Stepwise changes to a minibinder for a halobacterial restriction endonuclease

The target is a BglII/BstYI family type II restriction endonuclease from Halobacteria, or possibly one domain of it.

Target sequence: MRFKRESVNDGEKVFTQKFSSELDEIESVLSETLYQVKHTTEKGKEDQLIVDPVATNALLQDNLKSQGWELGVNVDTDDYSGGKDIDIYKNKIAGEIQFSHYTSLDSDMNRLERLYEGKLHLKGNRDVEAGVVIVVDSDMPSSNSVSHYGQALTRAAPQSLFVTPTLIYGIAAPEPGEEVVHNTYPSPRSRTLEDSRKINFKQTYPIDQADFDAYTDN

Starting binder sequence: MTVKELKKEAKKVNKKLEKLVKKLSKKEGGKITQEEYENKKLIIKVNEFNIRQLLKDLKDEKDIKEAKEHLKVMEKLEKLLEKIEKER

Modelled complex:
């Protein structure tokens, strides 16, 4: 997948000087992971393809795990609101992958800040010296409530209380005709993936199964 | 996603995946393309992720046990798929 990157609070300097191996791993995983798309559940737009937030998150975390990243690292028990975890962790880097709700992005970035400031702690004496935030770019076909690159940048703006050295990634939209993975679910509200096929990307796919089948037939 | 929805959807998908893995493990059907392997691995990985996310929010011991059993089925199918790929 193609992506944009923004440095906040000297994030690029910290990563290039201290965490260059982890930086390369993150960007290799982002580059090598294939786009995941599905039909929108939005009424009146059922023929449109959007980012598949669940499949995208699952594959990014799985691919990072294969690079030695820890997944779902719990916050220490001293905070009983601490059913919360961090999506990815390696070598003093905590990261959040947010493709769902804008309100979840606010919570994710606040958690990174509190970990960096030492107001929260991860289990197992895992220090946090830098952050990673992965969202979609504003041009990515998505549902109306999906977190965007611009929203993450606004959250990290200089007038905010966010001081964690962080890299913010926005996953760019696939280009027309690009090979992507189309994911099929049993129903519009299902989260259980039933089938998966490579297709050439079009944002508008007819609900007419004949047009879709002709496009995806080999 | 609720545990009830998980049960209903997971049963359909598990049956479909089990039938597919059985077909691929047969002597004549033991060969798969790289594309078939990648697609089935993707389906299993995404479903494992969803079950793990659901487990974070579950509080009822019966629901937790059932979600863990579904996760074990996905992990078993993943191992069988990896074995088939290694023998390809």
């Amino acid at each position: 997948m193609r992506f944009k990157r923004e440095s906040v609070n000297d994030g690029e300097k910290v990563f290039t000087q201290k965490f260059s191996s982890e930086l390369d791993e993150i960007e290799s995983v982002l580059s090598e992971t294939l786009y995941q798309v599905k039909h929108t559940t939005e009424k009146g737009k059922e023929d449109q393809l959007i980012v598949d937030p669940v499949a995208t998150n699952a594959l990014l975390q799985d691919n990072l795990k294969s690079q030695g990243w820890e997944l779902g690292v719990n916050v220490d028990t001293d905070d009983y609101s601490g059913g919360k975890d961090i999506d990815i962790y390696k070598n003093k880097i905590a990261g959040e992958i947010q493709f769902s709700h804008y309100t979840s992005l606010d919570s994710d970035m606040n958690r990174l800040e509190r970990l960096y400031e030492g107001k929260l702690h991860l289990k197992g004496n895992r220090d946090v010296e830098a952050g990673v935030v992965i969202v979609v770019d504003s041009d990515m076909p998505s549902s109306n409530s999906v977190s965007h690159y611009g929203q993450a940048l606004t959250r990290a703006a200089p007038q905010s209380l966010f001081v964690t050295p962080t890299l913010i990634y926005g996953i760019a939209a696939p280009e027309p005709g690009e090979e992507v993975v189309h994911n099929t679910y049993p129903s519009p509200r299902s989260r259980t993936l039933e089938d998966s096929r490579k297709i050439n990307f079009k944002q508008t796919y007819p609900i007419d199964q004949a047009d879709f089948d002709a496009y995806t037939d080999n | 996603m609720t545990v009830k929805e998980l049960k209903k959807e997971a049963k359909k998908v598990n049956k479909k995946l089990e039938k597919l893995v059985k077909k691929l493990s047969k002597k004549e059907g033991g060969k798969i393309t790289q594309e078939e392997y990648e697609n089935k691995k993707l389906i299993i990985k995404v479903n494992e992720f969803n079950i793990r996310q659901l487990l974070k929010d579950l509080k009822d011991e019966k629901d937790i046990k059932e979600a863990k059993e579904h996760l074990k089925v996905m992990e078993k199918l993943e191992k069988l798929l990896e074995k088939i790929e290694k023998e390809r």

All structures and binding outcomes here are computed predictions, not measurements.

Step 1 is Glu9Phe + Lys45Arg + Phe49Glu. Binder Glu9 hydrogen-bonds to target Ser190 and Thr192, Lys45 forms a salt bridge with target Asp62, and Phe49 rests against target Asn57, Ala58 and Gln61. Binding under these changes is predicted to be severely impaired. No reliable docked arrangement emerges, and no single change can be blamed. The starting design remains the current lead.

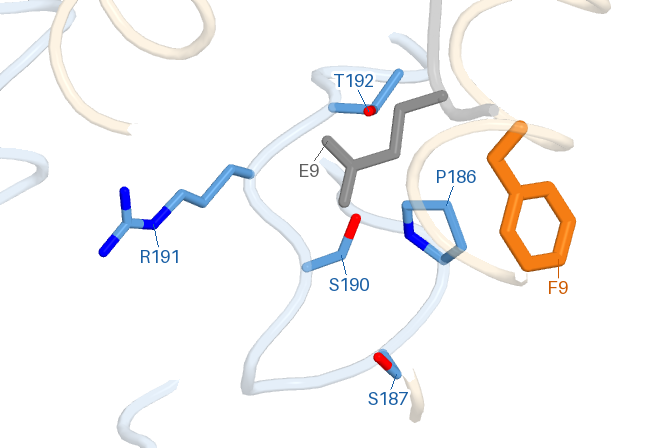
Glu9Phe near target Ser190, Arg191 and Thr192, with the old side chain gray, the new one orange and target residues blue. The close-ups each come from a single predicted structure, whose polar contacts are dashed; the description keeps to bonds found in a majority of the models.

Step 2 is Asn39His. Binder Asn39 hydrogen-bonds to the backbone of target Ser196. Flag on this change: a predicted affinity loss. Histidine keeps the bond and adds packing against Ser196 and Arg197, so the contacts do not explain the drop. The change is discarded.

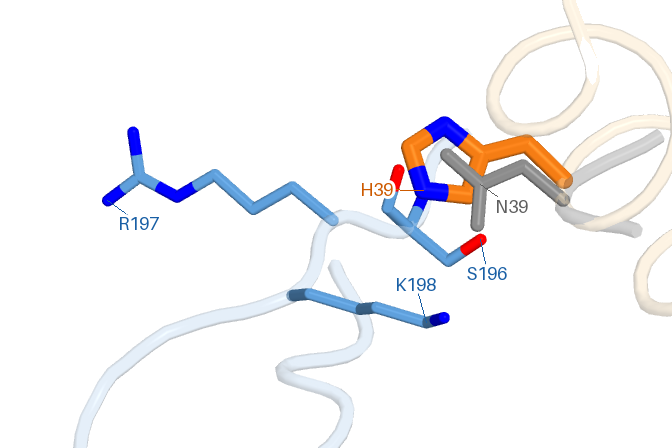
Asn39His beside target Ser196, Arg197 and Lys198.

Step 3 is Glu35Lys + Lys45Tyr + Asn50His. Binder Glu35 grazes target Lys198, Lys45 pairs with target Asp62, and Asn50 hydrogen-bonds to the backbone of target Arg191. The variant is expected to bind far worse and is dropped. It cannot be placed on the target with confidence. Lost charge pairing or crowding by the new rings could contribute.

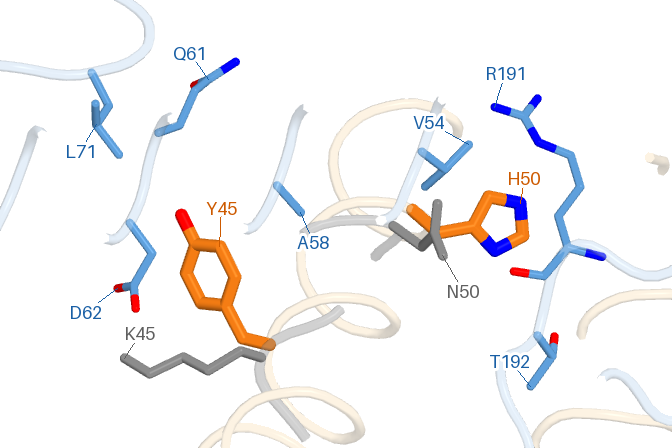
Lys45Tyr and Asn50His with target Asp62, Arg191 and their neighbors.

Step 4 is Phe49Lys, replacing the binder ring that lies on the target helix at Asn57, Ala58 and Gln61. It would seem that this leaves predicted affinity far lower, and the lead stands. This change alone leaves the docking uncertain. A flexible, charged chain is probably a poor substitute for a flat ring covering the small, nonpolar Ala58.

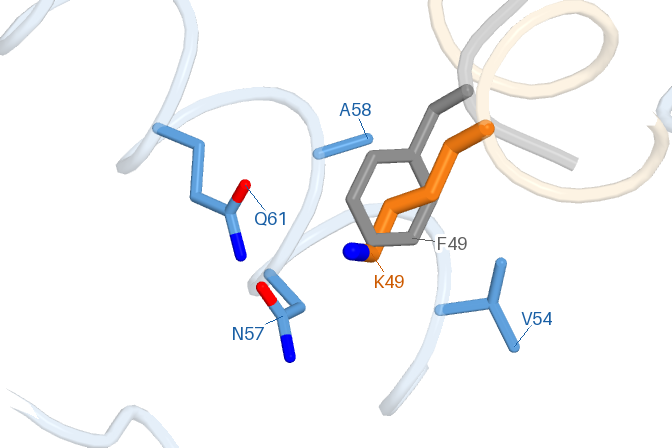
Phe49Lys facing target Val54, Asn57, Ala58 and Gln61.

Step 5 is Val13Ser + Asn39Arg + Phe49Ile. Binder Val13 touches target Thr192, Asn39 bonds to the target Ser196 backbone, and Phe49 covers the Ala58 patch. Modelled binding deteriorates sharply, and the set is discarded. Ser13 still touches Thr192, Arg39 pairs with target Asp195, and Ile49 meets target Val54 and Ala58. The binder shifts, gaining salt bridges elsewhere while binder Leu42, Ile43 and Val46 each lose some packing. The new charge pairs apparently do not compensate.

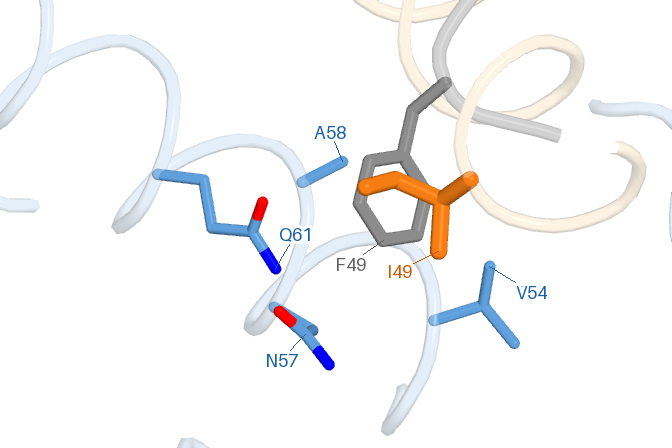
Phe49Ile alongside target Val54, Asn57, Ala58 and Gln61.

Step 6 is Met1Gln + Leu42Thr. Binder Met1 lies against target Arg191, and Leu42 against target Leu59. Binding is predicted to be improved, and this becomes the current lead. Gln1 only brushes the target loop from Ser190 to Thr192, while Thr42 sits against target Ser196. A small polar residue may suit that serine, though either change could be responsible.

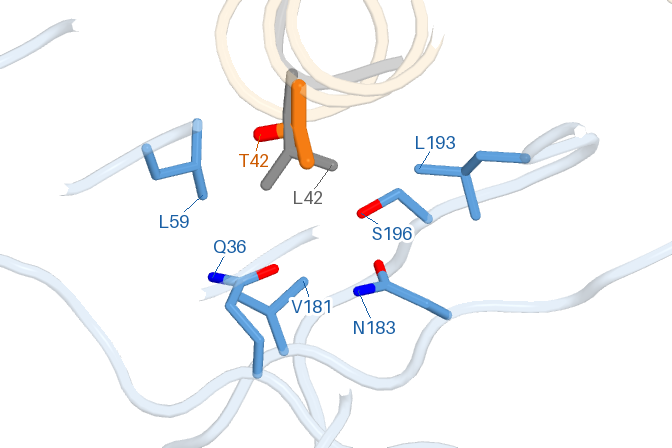
Leu42Thr among target Leu59, Asn183, Leu193 and Ser196.

Step 7 is Leu6Trp, at a position in the binder's first helix that only skims target Thr192. Flag on this change: a predicted affinity gain, and it joins the lead. Tryptophan makes equally little contact, so the contacts offer no explanation. An effect on the binder's own packing is conceivable.

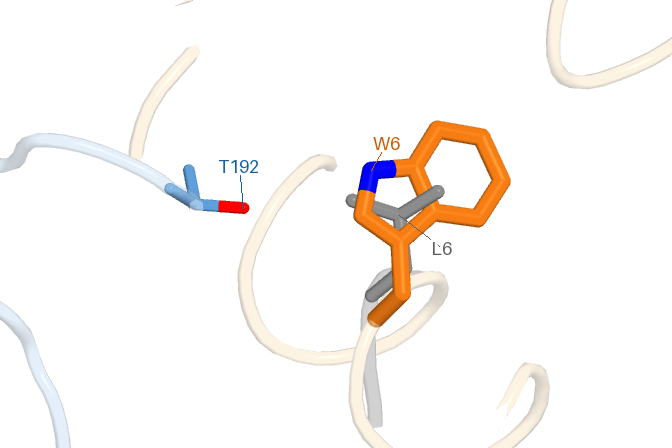
Leu6Trp near target Thr192.

Step 8 is Lys12Arg + Glu35Pro. Binder Lys12 and Glu35 lightly touch target Glu194 and Lys198, respectively. The variant is expected to bind about equally and is not kept. Arg12 gains a salt bridge with Glu194, while Pro35 has no lasting contact. The effects may both be small, or may cancel.

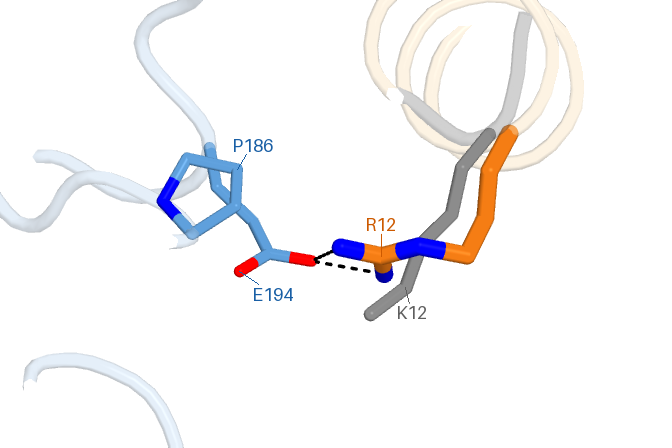
Lys12Arg with target Pro186 and Glu194.

Step 9 is Glu35Lys + Asn39Asp. Binder Glu35 grazes target Lys198, and Asn39 both touches target Ser196 and bonds to its backbone. It would seem that predicted affinity stays where it was, so the lead is unchanged. Lys35 remains marginal, and Asp39 keeps the packing without the hydrogen bond, suggesting that this bond is dispensable here.

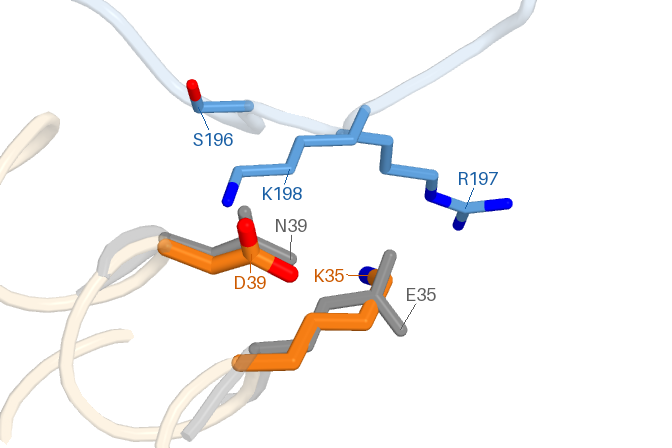
Asn39Asp and Glu35Lys near target Ser196, Arg197 and Lys198.

Step 10 is Glu9Arg + Thr42Gln + Phe49Met. In the current lead, binder Glu9 touches target Pro186 and hydrogen-bonds to Ser187 and Ser190. Binder Thr42 meets target Ser196, and Phe49 meets Ala58 and Gln61. Computed binding deteriorates greatly, and the set is dropped. Gln42 bonds to target Gln36 and Asn183, but Arg9 loses the serine bonds, Met49 retains only Ala58, and binder Val46 leaves target Ala58 and Leu59. A carboxylate accepts hydrogen bonds from serine as arginine cannot, which may be part of the cost.

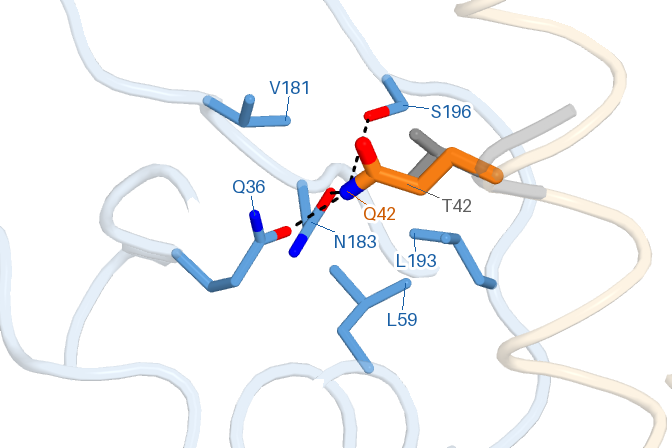
Thr42Gln surrounded by target Gln36, Leu59, Asn183 and Ser196.

Step 11 is Glu38Arg + Asn39Ser + Asn50Thr. Binder Glu38 pairs with target Lys198, while Asn39 and Asn50 bond to the backbones of target Ser196 and Arg191. Binding is predicted to be improved, and all three enter the lead. Arg38 gives up the salt bridge to lie along target Val181 and Lys198, hydrogen-bonding to both the side chain and backbone of Ser196. Ser39 and Thr50 keep the backbone bonds, Thr50 adds packing on Arg191, and binder Glu35 now bonds to the Lys198 backbone. Arginine's reach plausibly suits this strand, but its share of the gain is not isolated.

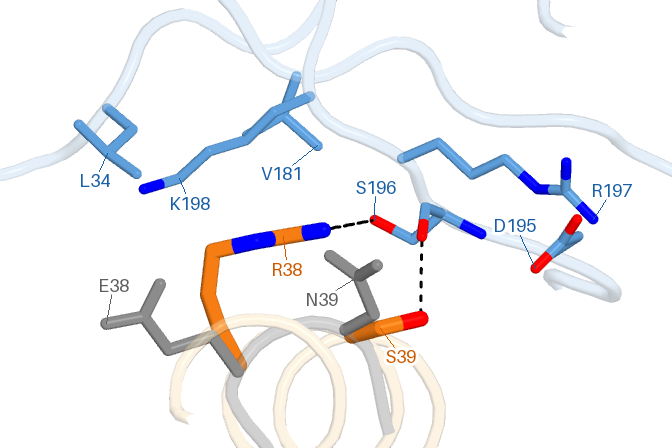
Glu38Arg and Asn39Ser against target Val181, Ser196 and Lys198.

Step 12 is Gln1Glu + Gln53Leu + Lys56Tyr. Binder Gln1 now touches target Ser190 and bonds to the Arg191 backbone, Gln53 skims Arg191, and Lys56 pairs with target Asp85. Flag on this set: a predicted affinity loss, so it is discarded. Glu1 disengages, Leu53 stays marginal, and Tyr56 trades the salt bridge for a hydrogen bond. Losing either the amide donor or the positive charge could account for it.

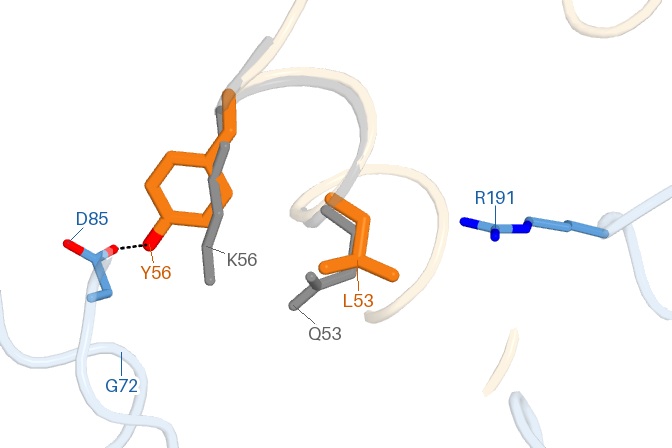
Lys56Tyr and Gln53Leu with target Gly72, Asp85 and Arg191.

Step 13 is Lys26Ala, at a first-helix binder position with no persistent target contact. The variant is expected to bind about equally and is not adopted. Alanine also stays clear of the target, which probably explains the indifference.

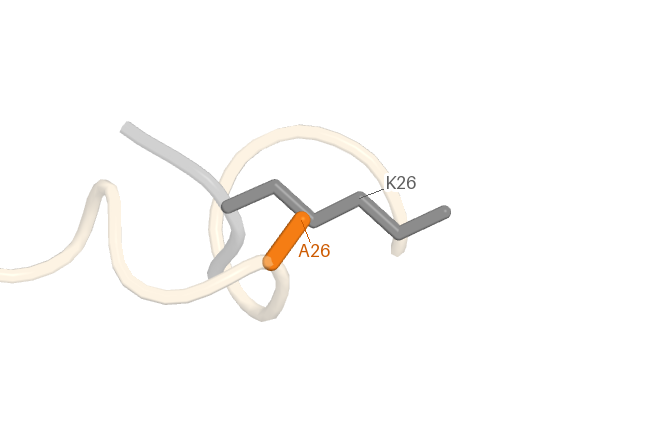
Lys26Ala, with no target residue close enough to draw.

Step 14 is Lys16His. Binder Lys16 forms a salt bridge with target Glu194. It would seem that predicted affinity is unmoved, and the lead stands. Histidine loses the contact, so the bridge probably contributes little, as is common for charge pairs exposed to water.

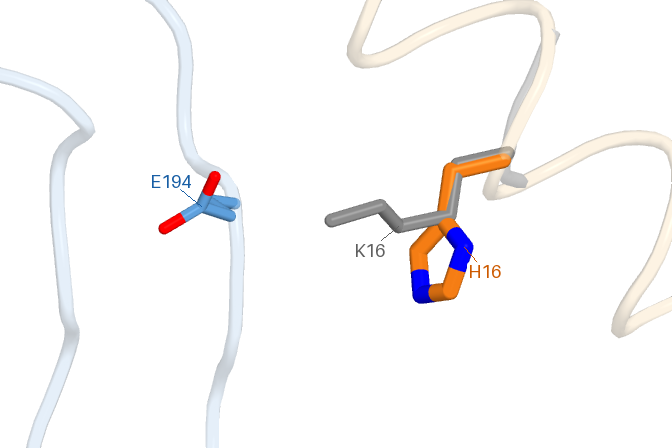
Lys16His opposite target Glu194.

Step 15 is Phe49Tyr. Binder Phe49 now covers target Val54, Asn57 and Ala58. Modelled binding remains comparable, and phenylalanine stays. Tyrosine preserves that packing and adds a hydrogen bond to Asn57, suggesting that the ring matters more than the hydroxyl.

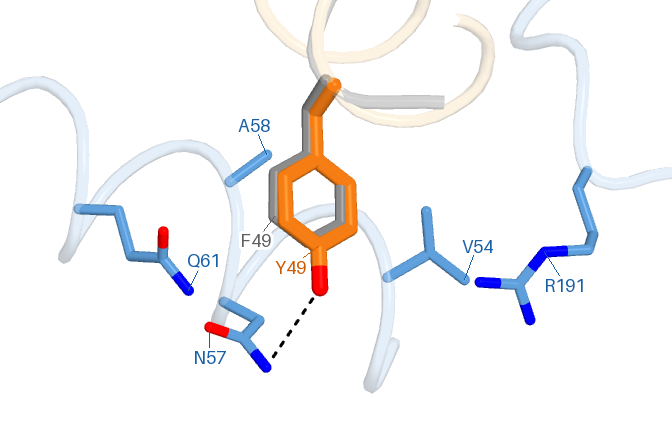
Phe49Tyr over target Val54, Asn57 and Ala58.

Step 16 is Lys45Tyr + Val46Tyr + Phe49Ser. Binder Lys45 pairs with target Asp62, Val46 nestles against target Ala55, Ala58 and Leu193, and Phe49 covers the adjoining patch. Binding is predicted to be impaired, and the set is dropped. Tyr45 touches Asp62 without a salt bridge, Ser49 hardly reaches Ala58, and binder Asn47 loses its packing on Leu193. Tyr46 spreads to target Val54, Tyr185 and Thr192, perhaps partly replacing the missing ring.

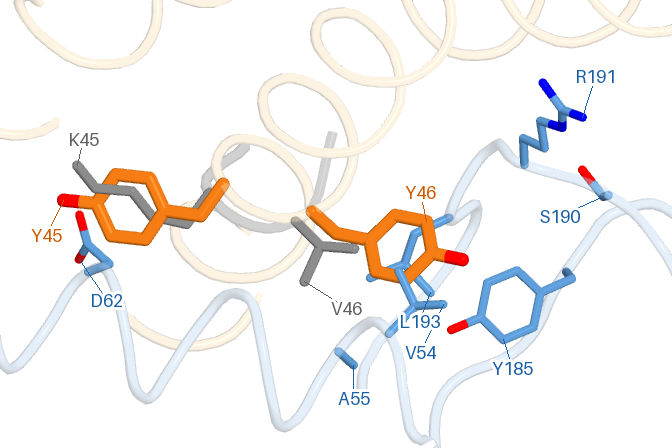
Val46Tyr and Lys45Tyr with target Val54, Asp62, Tyr185 and Leu193.

The best design is the lead from step 11, carrying Met1Gln + Leu6Trp + Glu38Arg + Asn39Ser + Leu42Thr + Asn50Thr. It is predicted to bind far better than the start, with a confidently modelled interface.

Final binder sequence: QTVKEWKKEAKKVNKKLEKLVKKLSKKEGGKITQEEYRSKKTIIKVNEFTIRQLLKDLKDEKDIKEAKEHLKVMEKLEKLLEKIEKER

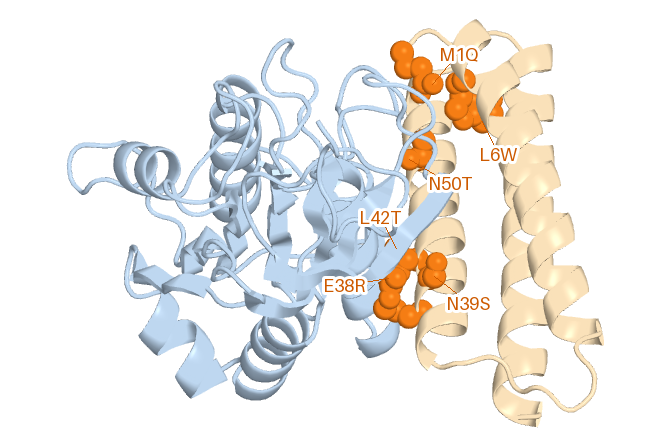
The final complex, with the target pale blue, the binder pale orange and side chains that differ from the start as orange spheres.

Against the target helix from Val54 to Asp62, the predictions favor an aromatic ring at binder position 49, either phenylalanine or tyrosine. Every variant without one fares worse, although only lysine is tested alone. Beside it, the best design keeps nonpolar Ile43 and Val46 on target Leu193, and Lys45 and Lys56 opposite target Asp62 and Asp85. Replacements of those lysines appear only in losing combinations.

Along the target loop and strand from Pro186 to Lys198, the predictions favor hydrogen-bonding side chains: Glu9 for the loop serines, Gln1, Asn47 and Thr50 for the backbone, and Arg38 with small Ser39 and Thr42 around Ser196. Support for these comes from grouped changes or retained contacts, whereas Trp6 helps on its own for unclear reasons. Positions 12, 16, 26 and 35 appear tolerant. The predictions argue against histidine at 39, a charge at 49, and counting on extra salt bridges to replace packing.